Nanobody side chains at the surface of MsrB

The target is peptide methionine sulfoxide reductase MsrB, an enzyme that repairs oxidized methionine.

Target sequence: MPDAKTKTTDDKVIKSEEQWRRELSPIQYAVLREKATERPFSGEYEHDHRAGTYVCAGCGNVLFESDAKFDSGCGWPSFTQPAVESHVDEERDVSHGMIRTEVLCAKCSGHLGHVFPDGPGPTGLRYCINSAALKLEPK

Starting nanobody: EVQLVESGGGLVQPGRSLTLSCAASGFTSPGYVMGWYRQAPGKQRELVAAIFEGLTNLADSVKGRFTISRDNAKNSIYLQMNSLRPEDTALYYCAAADVDTETPYYWGQGTQVTVSS

The predicted pose of the binder on its target:
């Protein structure tokens, strides 16, 4: 029996790939829609220390807060936890002969990156996120 | 299979220097970011230094004192630690990850550095 108490609200962002190509820069489209990974240490936010909220570059969904950001050394912006748990989706990714957990924007399904169980904080998690998937809204 | 072996740790007096080495096997060198991490008792593990294709990232606490370098021919990285302080006391780990396939980090067993008079 499905859980009849859980209701899905229709706040998803659904656009054609043609619309996404028009609205997103080439690197944003490659990351968010084609699951590409930007070059390490090349992204806008890798060394960014500003306070603020990181939203989805595709749809504006709130994803991470700067106080969860840390220097992981991996070459991409890294966070110990999402700003709101339900704003990201996590899916098993078995590509490349590995089991990894893909992280997606829950609103538009844009690919953000991956989460690993090797984080330094109390969560034990490292959300390794492409800069091109994010937009910082400074405090 | 990637394996990382650290060496060079030890007990040293404040103000002295040490060089840590990490020998790696089982990977193609250009595809990996490599780095040094440390964990002091009761503290979270933290980045010390990372290197990828000549690009380096050093923690603010060690800038001006520590240097990271890489020898691709030996599949090795080095951490030169100068002007050591008691707060540098920690278990130092070498770690690496394949950036093209976004692997989890591979971790070494660690080498202890103790800075004490």
């Amino acid at each position: 029996m499905p859980d009849a108490k859980t209701k899905t609200t229709d706040d998803k962002v659904i656009k054609s790939e043609e619309q996404w190509r028009r609205e997103l820069s080439p690197i944003q489209y490659a990351v968010l829609r084609e699951k590409a990974t930007e070059r390490p240490f090349s992204g806008e936010y890798e060394h960014d220390h500003r306070a603020g909220t990181y939203v989805c570059a595709g749809c504006g969904n709130v994803l991470f807060e700067s106080d969860a950001k840390f220097d992981s050394g991996c070459g991409w912006p890294s966070f110990t936890q999402p700003a709101v748990e339900s704003h990201v989706d996590e899916e098993r990714d078995v590509s490349h002969g590995m089991i990894r957990t893909e992280v997606l924007c829950a609103k538009c399904s844009g690919h953000l990156g991956h989460v690993f169980p090797d984080g330094p904080g109390p969560t034990g998690l490292r959300y390794c996120i492409n800069s091109a998937a994010l937009k910082l809204e400074p405090k | 299979e990637v394996q990382l072996v650290e060496s060079g740790g030890g007990l040293v007096q404040p103000g002295r220097s040490l060089t840590l080495s990490c020998a790696a096997s089982g990977f193609t060198s250009p595809g990996y970011v490599m780095g040094w991490y440390r964990q002091a008792p009761g503290k979270q593990r933290e980045l010390v230094a990372a290197i990828f294709e000549g690009l380096t990232n050093l923690a603010d606490s060690v800038k001006g004192r520590f240097t990271i370098s890489r020898d691709n021919a030996k599949n090795s990285i080095y951490l030169q630690m100068n002007s050591l302080r008691p707060e540098d006391t920690a278990l130092y780990y070498c770690a690496a990850a394949d950036v093209d396939t976004e692997t989890p980090y591979y971790w070494g067993q660690g080498t202890q550095v103790t800075v004490s008079s």

Numbering runs sequentially along each chain, not by an antibody scheme. The target site spans loops carrying Arg39, Pro40, Phe41, Glu46, Ser72, Cys74, Trp76 and Asp118, and strands carrying Arg100, Phe116, Arg126 and Cys128. None of these binders has been made or assayed; structures and outcomes alike are computed.

The first candidate is p.Val99Tyr + p.Thr103Tyr, in CDR3. Val99 rests on target Pro40 and Trp76, and Thr103 on target Met98. It ranks lower than the start, which remains the working design. No reliable pose emerges, and either tyrosine could be responsible.

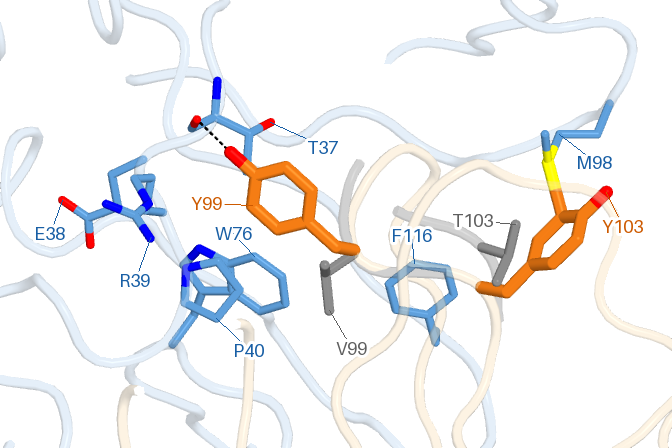
The p.Val99Tyr + p.Thr103Tyr changes near target Pro40, Trp76 and Met98, with old side chains gray, new ones orange and target residues blue. Only one of the repeated predictions is pictured each time, with dashes for its possible hydrogen bonds; the discussion ignores those that don't recur across predictions.

Next, p.Ala50His replaces a CDR2 alanine lying against target Gly73. This is predicted to be damaging. The pose is uncertain, but such a close approach to the target backbone probably leaves little room for a ring.

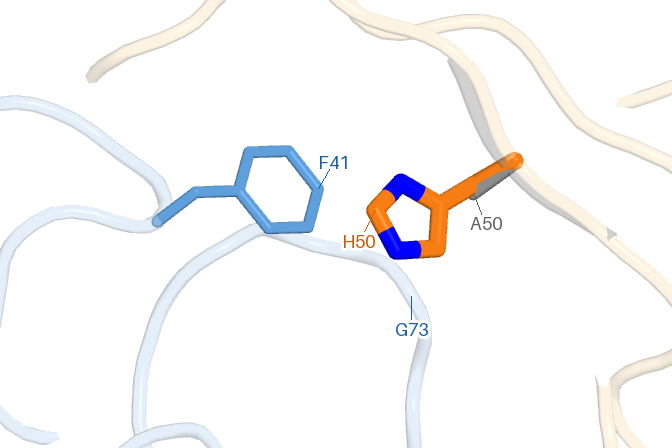
The p.Ala50His change, overlaid on the earlier pose, beside target Phe41 and Gly73.

In p.Val33His + p.Thr101Asp, the outgoing CDR1 valine touches target Phe41, while the CDR3 threonine touches target His96 and makes a backbone hydrogen bond to Arg100. The pair is expected to reduce affinity. It cannot be placed reliably, though polar histidine may suit the valine's hydrophobic surroundings poorly.

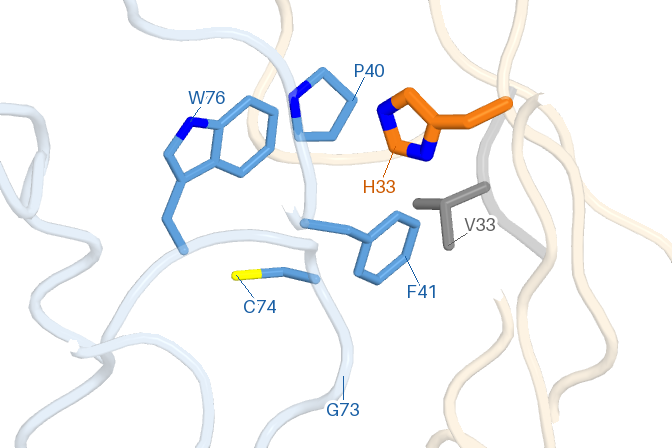
The p.Val33His change among target Pro40, Phe41 and Cys74.

CDR3 then receives p.Ala97Thr + p.Pro104Tyr + p.Tyr105Arg. Ala97 has no stable contact and Pro104 lies on target Phe116. Tyr105 hydrogen bonds to the backbone of target Ser72 and Cys74 and leans on Cys74 and Arg126. This candidate ranks higher and becomes the working design. Thr97 grazes target Cys74, and Tyr104 takes over target Met98 from binder Thr103. Arg105 keeps the Ser72 bond and adds a salt bridge to target Asp118. That bridge may outweigh repulsion from nearby target Arg126, although no change is isolated.

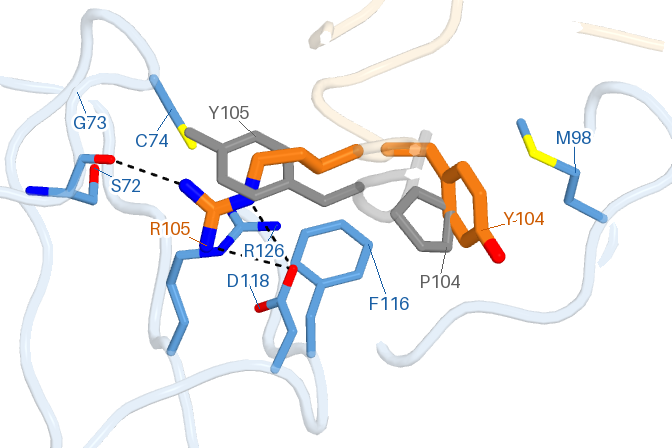
The p.Pro104Tyr + p.Tyr105Arg changes with target Ser72, Met98, Asp118 and Arg126.

On that background comes p.Val99Phe + p.Thr101Asn + p.Thr103Leu. The old residues contact, respectively, target Pro40 and Trp76, Arg100 through a backbone hydrogen bond, and Phe116. The set is predicted to be tolerated, ranking about level, and is not kept. Phe99 spreads over target Thr37 through Pro40 plus Trp76, Asn101 adds target His96 and Met98, and Leu103 reaches target Trp76, Phe116 and Cys128. More contact does not necessarily make a better design.

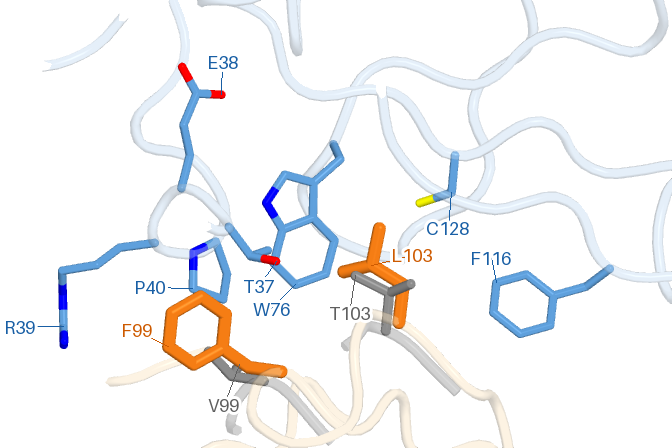
The p.Val99Phe + p.Thr103Leu changes against target Pro40, Trp76, Phe116 and Cys128.

The candidate p.Glu53Phe + p.Glu102Lys + p.Tyr104Val spans CDR2 and CDR3. Glu53 forms a salt bridge with target Arg39, Glu102 pairs with target Arg100 and hydrogen bonds to His114, and Tyr104 touches target Met98. It ranks far lower, with no dependable pose. Removing both acids while putting lysine near an arginine is a plausible cause.

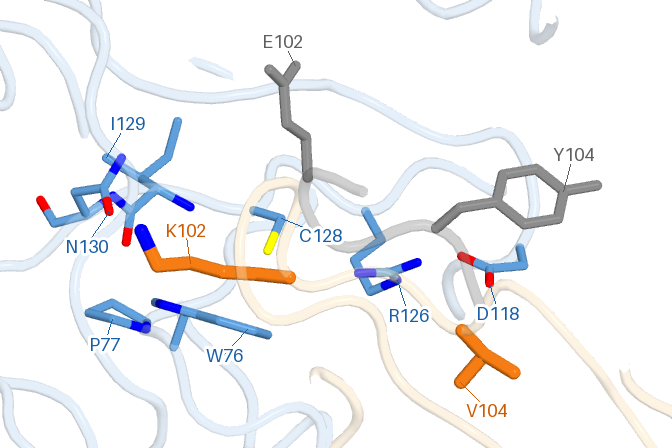
The p.Glu102Lys + p.Tyr104Val changes, overlaid on the earlier pose, near target Trp76, Asp118 and Arg126.

A single change, p.Phe52Asn, removes the CDR2 ring that sits on target Pro40 and Phe41. It is expected to reduce affinity. The geometry is unresolved, but a small amide probably covers these nonpolar rings poorly.

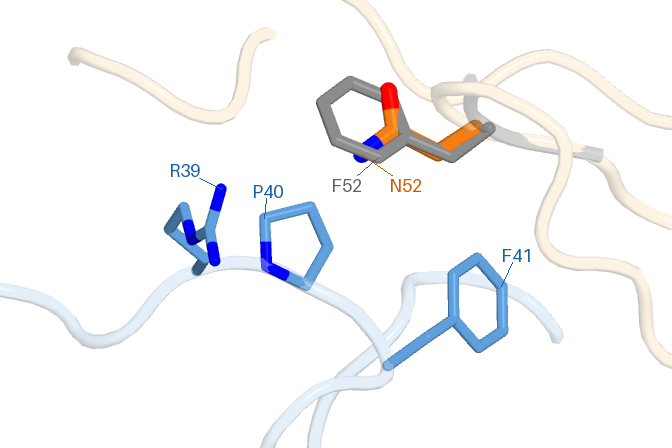
The p.Phe52Asn change beside target Arg39, Pro40 and Phe41.

With p.Phe52Ile, the same ring gives way to a branched hydrophobic side chain. The prediction is strongly damaging, and no trustworthy pose appears. Hydrophobicity alone seems insufficient here, so the flat aromatic shape probably matters.

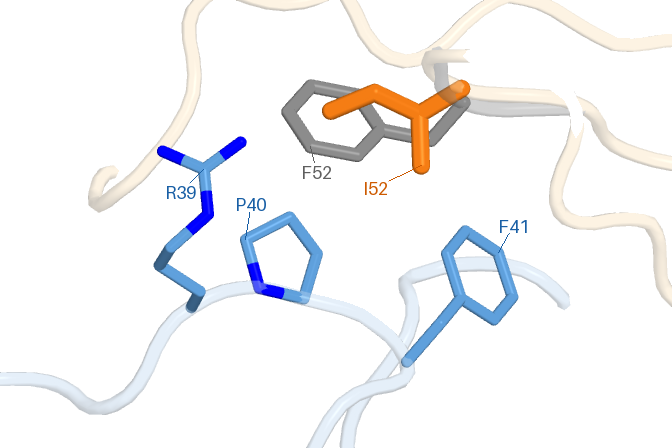
The p.Phe52Ile change beside target Arg39, Pro40 and Phe41.

Next, p.Glu53Asp + p.Glu102Met alters the acids paired with target Arg39 and Arg100. It is expected to enhance affinity greatly, and both changes carry forward. Asp53 preserves the Arg39 bridge. Met102 gives up the glutamate's polar contacts, settles against target Trp76, Phe116 and Cys128, and makes a backbone hydrogen bond to Arg126. Binder Tyr104 also gains a bond to the target Ser72 backbone. A flexible thioether suits an aromatic pocket and is the likelier explanation, though Asp53 may contribute.

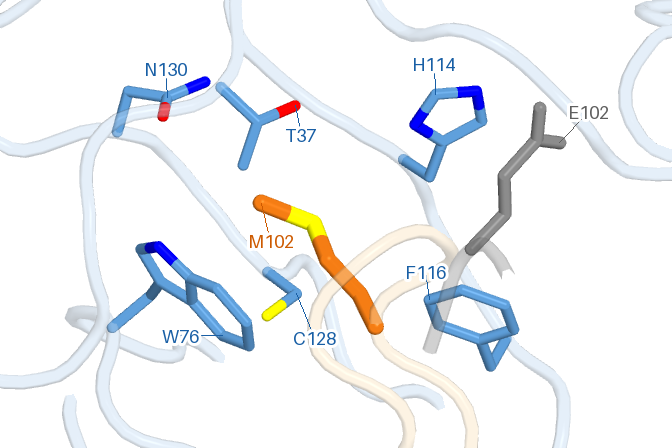
The p.Glu102Met change, with the old binder overlaid on the new pose, among target Trp76, Phe116 and Cys128.

In p.Phe52Leu + p.Leu58Lys + p.Val99Leu, the old Phe52 covers target Pro40 and Phe41, Leu58 brushes target His47, and Val99 touches target Pro40. The candidate ranks far lower. Both new leucines retain their predecessors' partners, while Lys58 has no stable contact. Losing the ring would fit the other results at 52, but the contacts do not settle the cause.

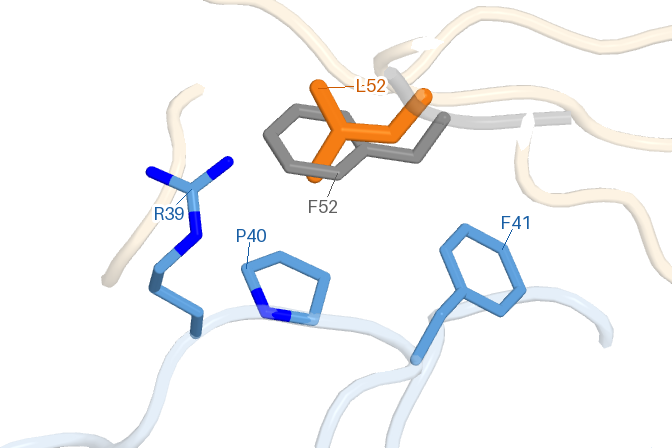
The p.Phe52Leu change beside target Arg39, Pro40 and Phe41.

The pair p.Ile51Tyr + p.Thr101Asn replaces a CDR2 isoleucine skimming target Phe41 and a threonine now lying against target His96, Met98 and Arg100. A large drop in affinity is predicted. Tyr51 finds no steady partner, Asn101 loses both packing and backbone bonding to Arg100, and neighboring CDR3 backbone bonds shift by one residue. That slip may be costly, although Asn101 is tolerated in the earlier combination.

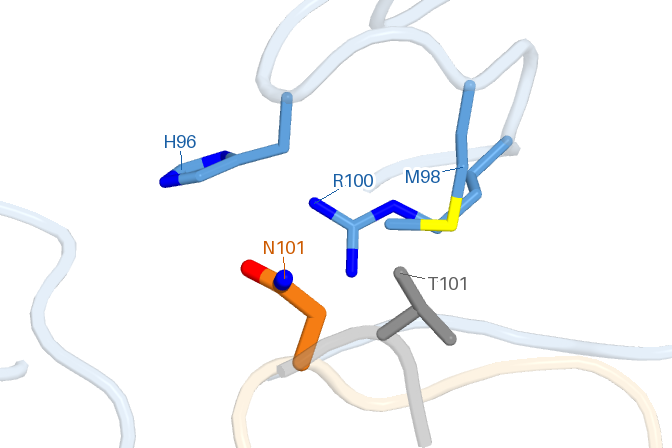
The p.Thr101Asn change with target His96, Met98 and Arg100.

Then comes p.Asp53Tyr + p.Asn57Leu + p.Thr97Leu. Asp53 bridges to target Arg39 and Thr97 touches target Cys74. Asn57, in CDR2, touches target Phe41 and hydrogen bonds to Glu46 and His47. This is predicted to be very damaging. Tyr53 disengages, Leu57 keeps only packing, and Leu97 adds target Trp76. The lost polar interactions probably outweigh that addition.

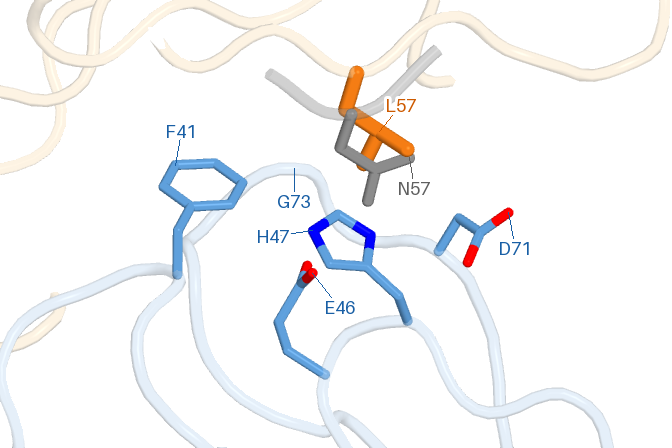
The p.Asn57Leu change near target Phe41, Glu46 and His47.

All three CDRs change in p.Val33Trp + p.Asn57His + p.Tyr104Glu. Val33 nestles against target Pro40, Phe41 and Cys74, Asn57 has the partners just described, and Tyr104 contacts target Ser72, Cys74, Asp118 and Arg126. The result ranks much lower and lacks a credible pose. Tryptophan may crowd the valine's niche, and glutamate may repel target Asp118.

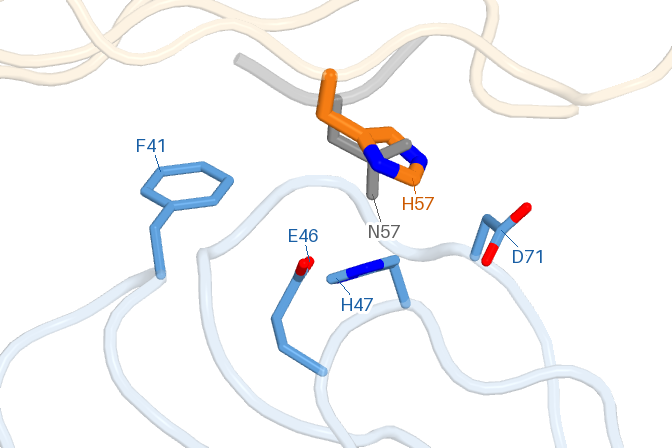
The p.Asn57His change near target Phe41, Glu46 and His47.

On its own, p.Asn57Arg exchanges the amide bonded to target Glu46 and His47 for a long cation. It is predicted to be advantageous and joins the working design. Arg57 lies along target Phe41, Glu46 and His47, forms a salt bridge with Glu46, and hydrogen bonds to the Phe41 backbone. The benefit likely comes from arginine serving both polar partners at once.

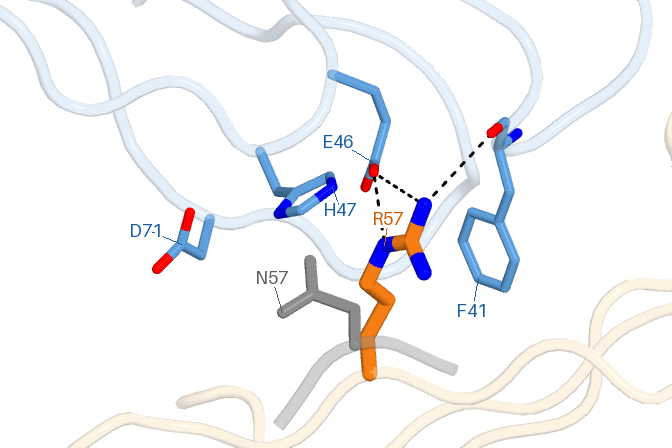
The p.Asn57Arg change near target Phe41, Glu46 and His47.

With p.Asp53Glu + p.Thr97Ile, the acid facing target Arg39 lengthens again and the residue on target Cys74 loses its hydroxyl. Affinity is expected to fall sharply. Both direct contacts survive, so they do not explain the result. Binder Met102 shifts its backbone bond from target Arg126 to Arg100, which may signal a less favorable CDR3 seating.

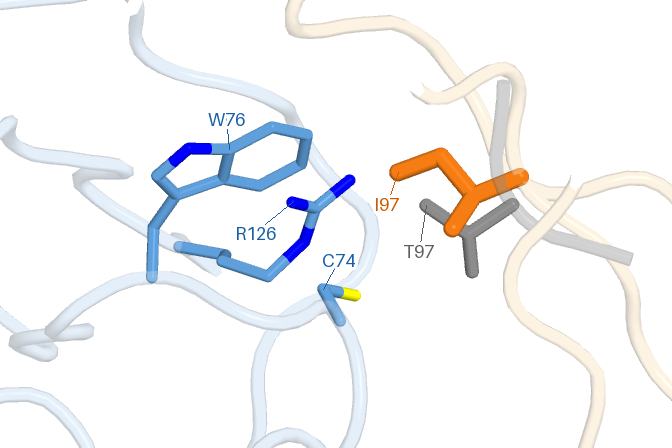
The p.Thr97Ile change with target Cys74, Trp76 and Arg126.

The candidate p.Arg57Lys + p.Thr97Ile + p.Asp100Ser replaces the arginine paired with target Glu46, the threonine on target Cys74, and a CDR3 aspartate grazing target His96 and Arg100. It ranks far lower. Lys57 bridges to target Glu46 and Asp71 but lacks the Phe41 backbone bond, Ile97 stays on Cys74, and Ser100 has no lasting contact. The CDR3 backbone bonds slip again, making the shared Ile97 a suspect, though an unproven one.

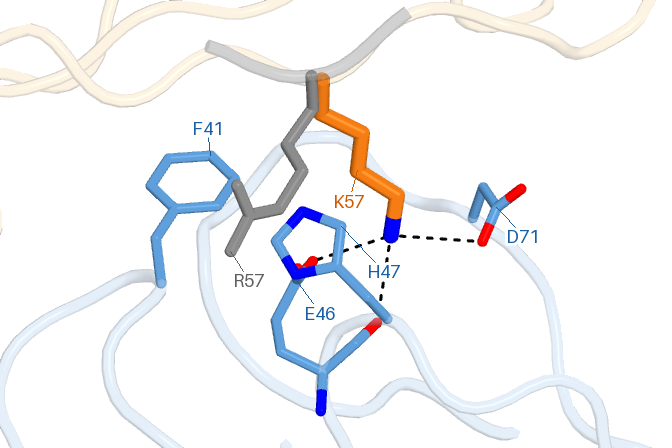
The p.Arg57Lys change near target Phe41, Glu46 and Asp71.

The best design overall carries p.Glu53Asp + p.Asn57Arg + p.Ala97Thr + p.Glu102Met + p.Pro104Tyr + p.Tyr105Arg. It ranks far higher than the start and has a confidently predicted interface.

Its sequence: EVQLVESGGGLVQPGRSLTLSCAASGFTSPGYVMGWYRQAPGKQRELVAAIFDGLTRLADSVKGRFTISRDNAKNSIYLQMNSLRPEDTALYYCAATDVDTMTYRYWGQGTQVTVSS

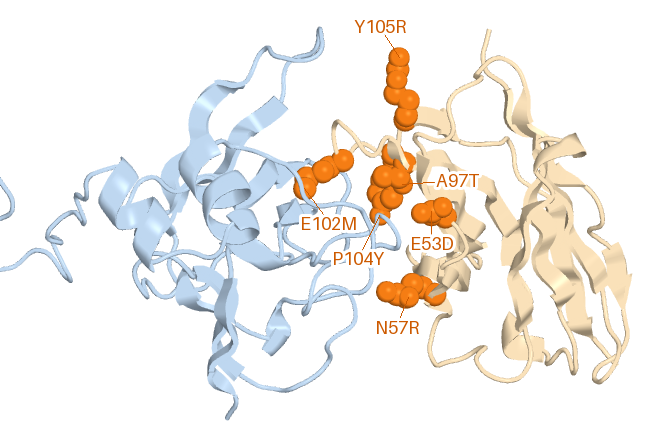
The whole complex, with MsrB pale blue, the nanobody pale orange and side chains differing from the start as orange spheres.

Against this target, the predictions favor methionine at binder position 102, in the pocket of target Trp76, Phe116 and Cys128, together with aspartate at 53 facing target Arg39. They favor phenylalanine at 52 over target Pro40 and Phe41, and arginine at 57 beside target Glu46. Binder Thr97, Tyr104 and Arg105 are supported as a group, while framework Tyr37, Gln44 and Arg45 hydrogen bond to the target backbone. The predictions argue for keeping binder Ala50 small and against losing the ring at 52. Less certainly, since the evidence comes from combined changes, they discourage enlarging Val33, removing the acid at 53, putting larger hydrophobic residues at 97, or shifting the backbone hydrogen bonds of CDR3.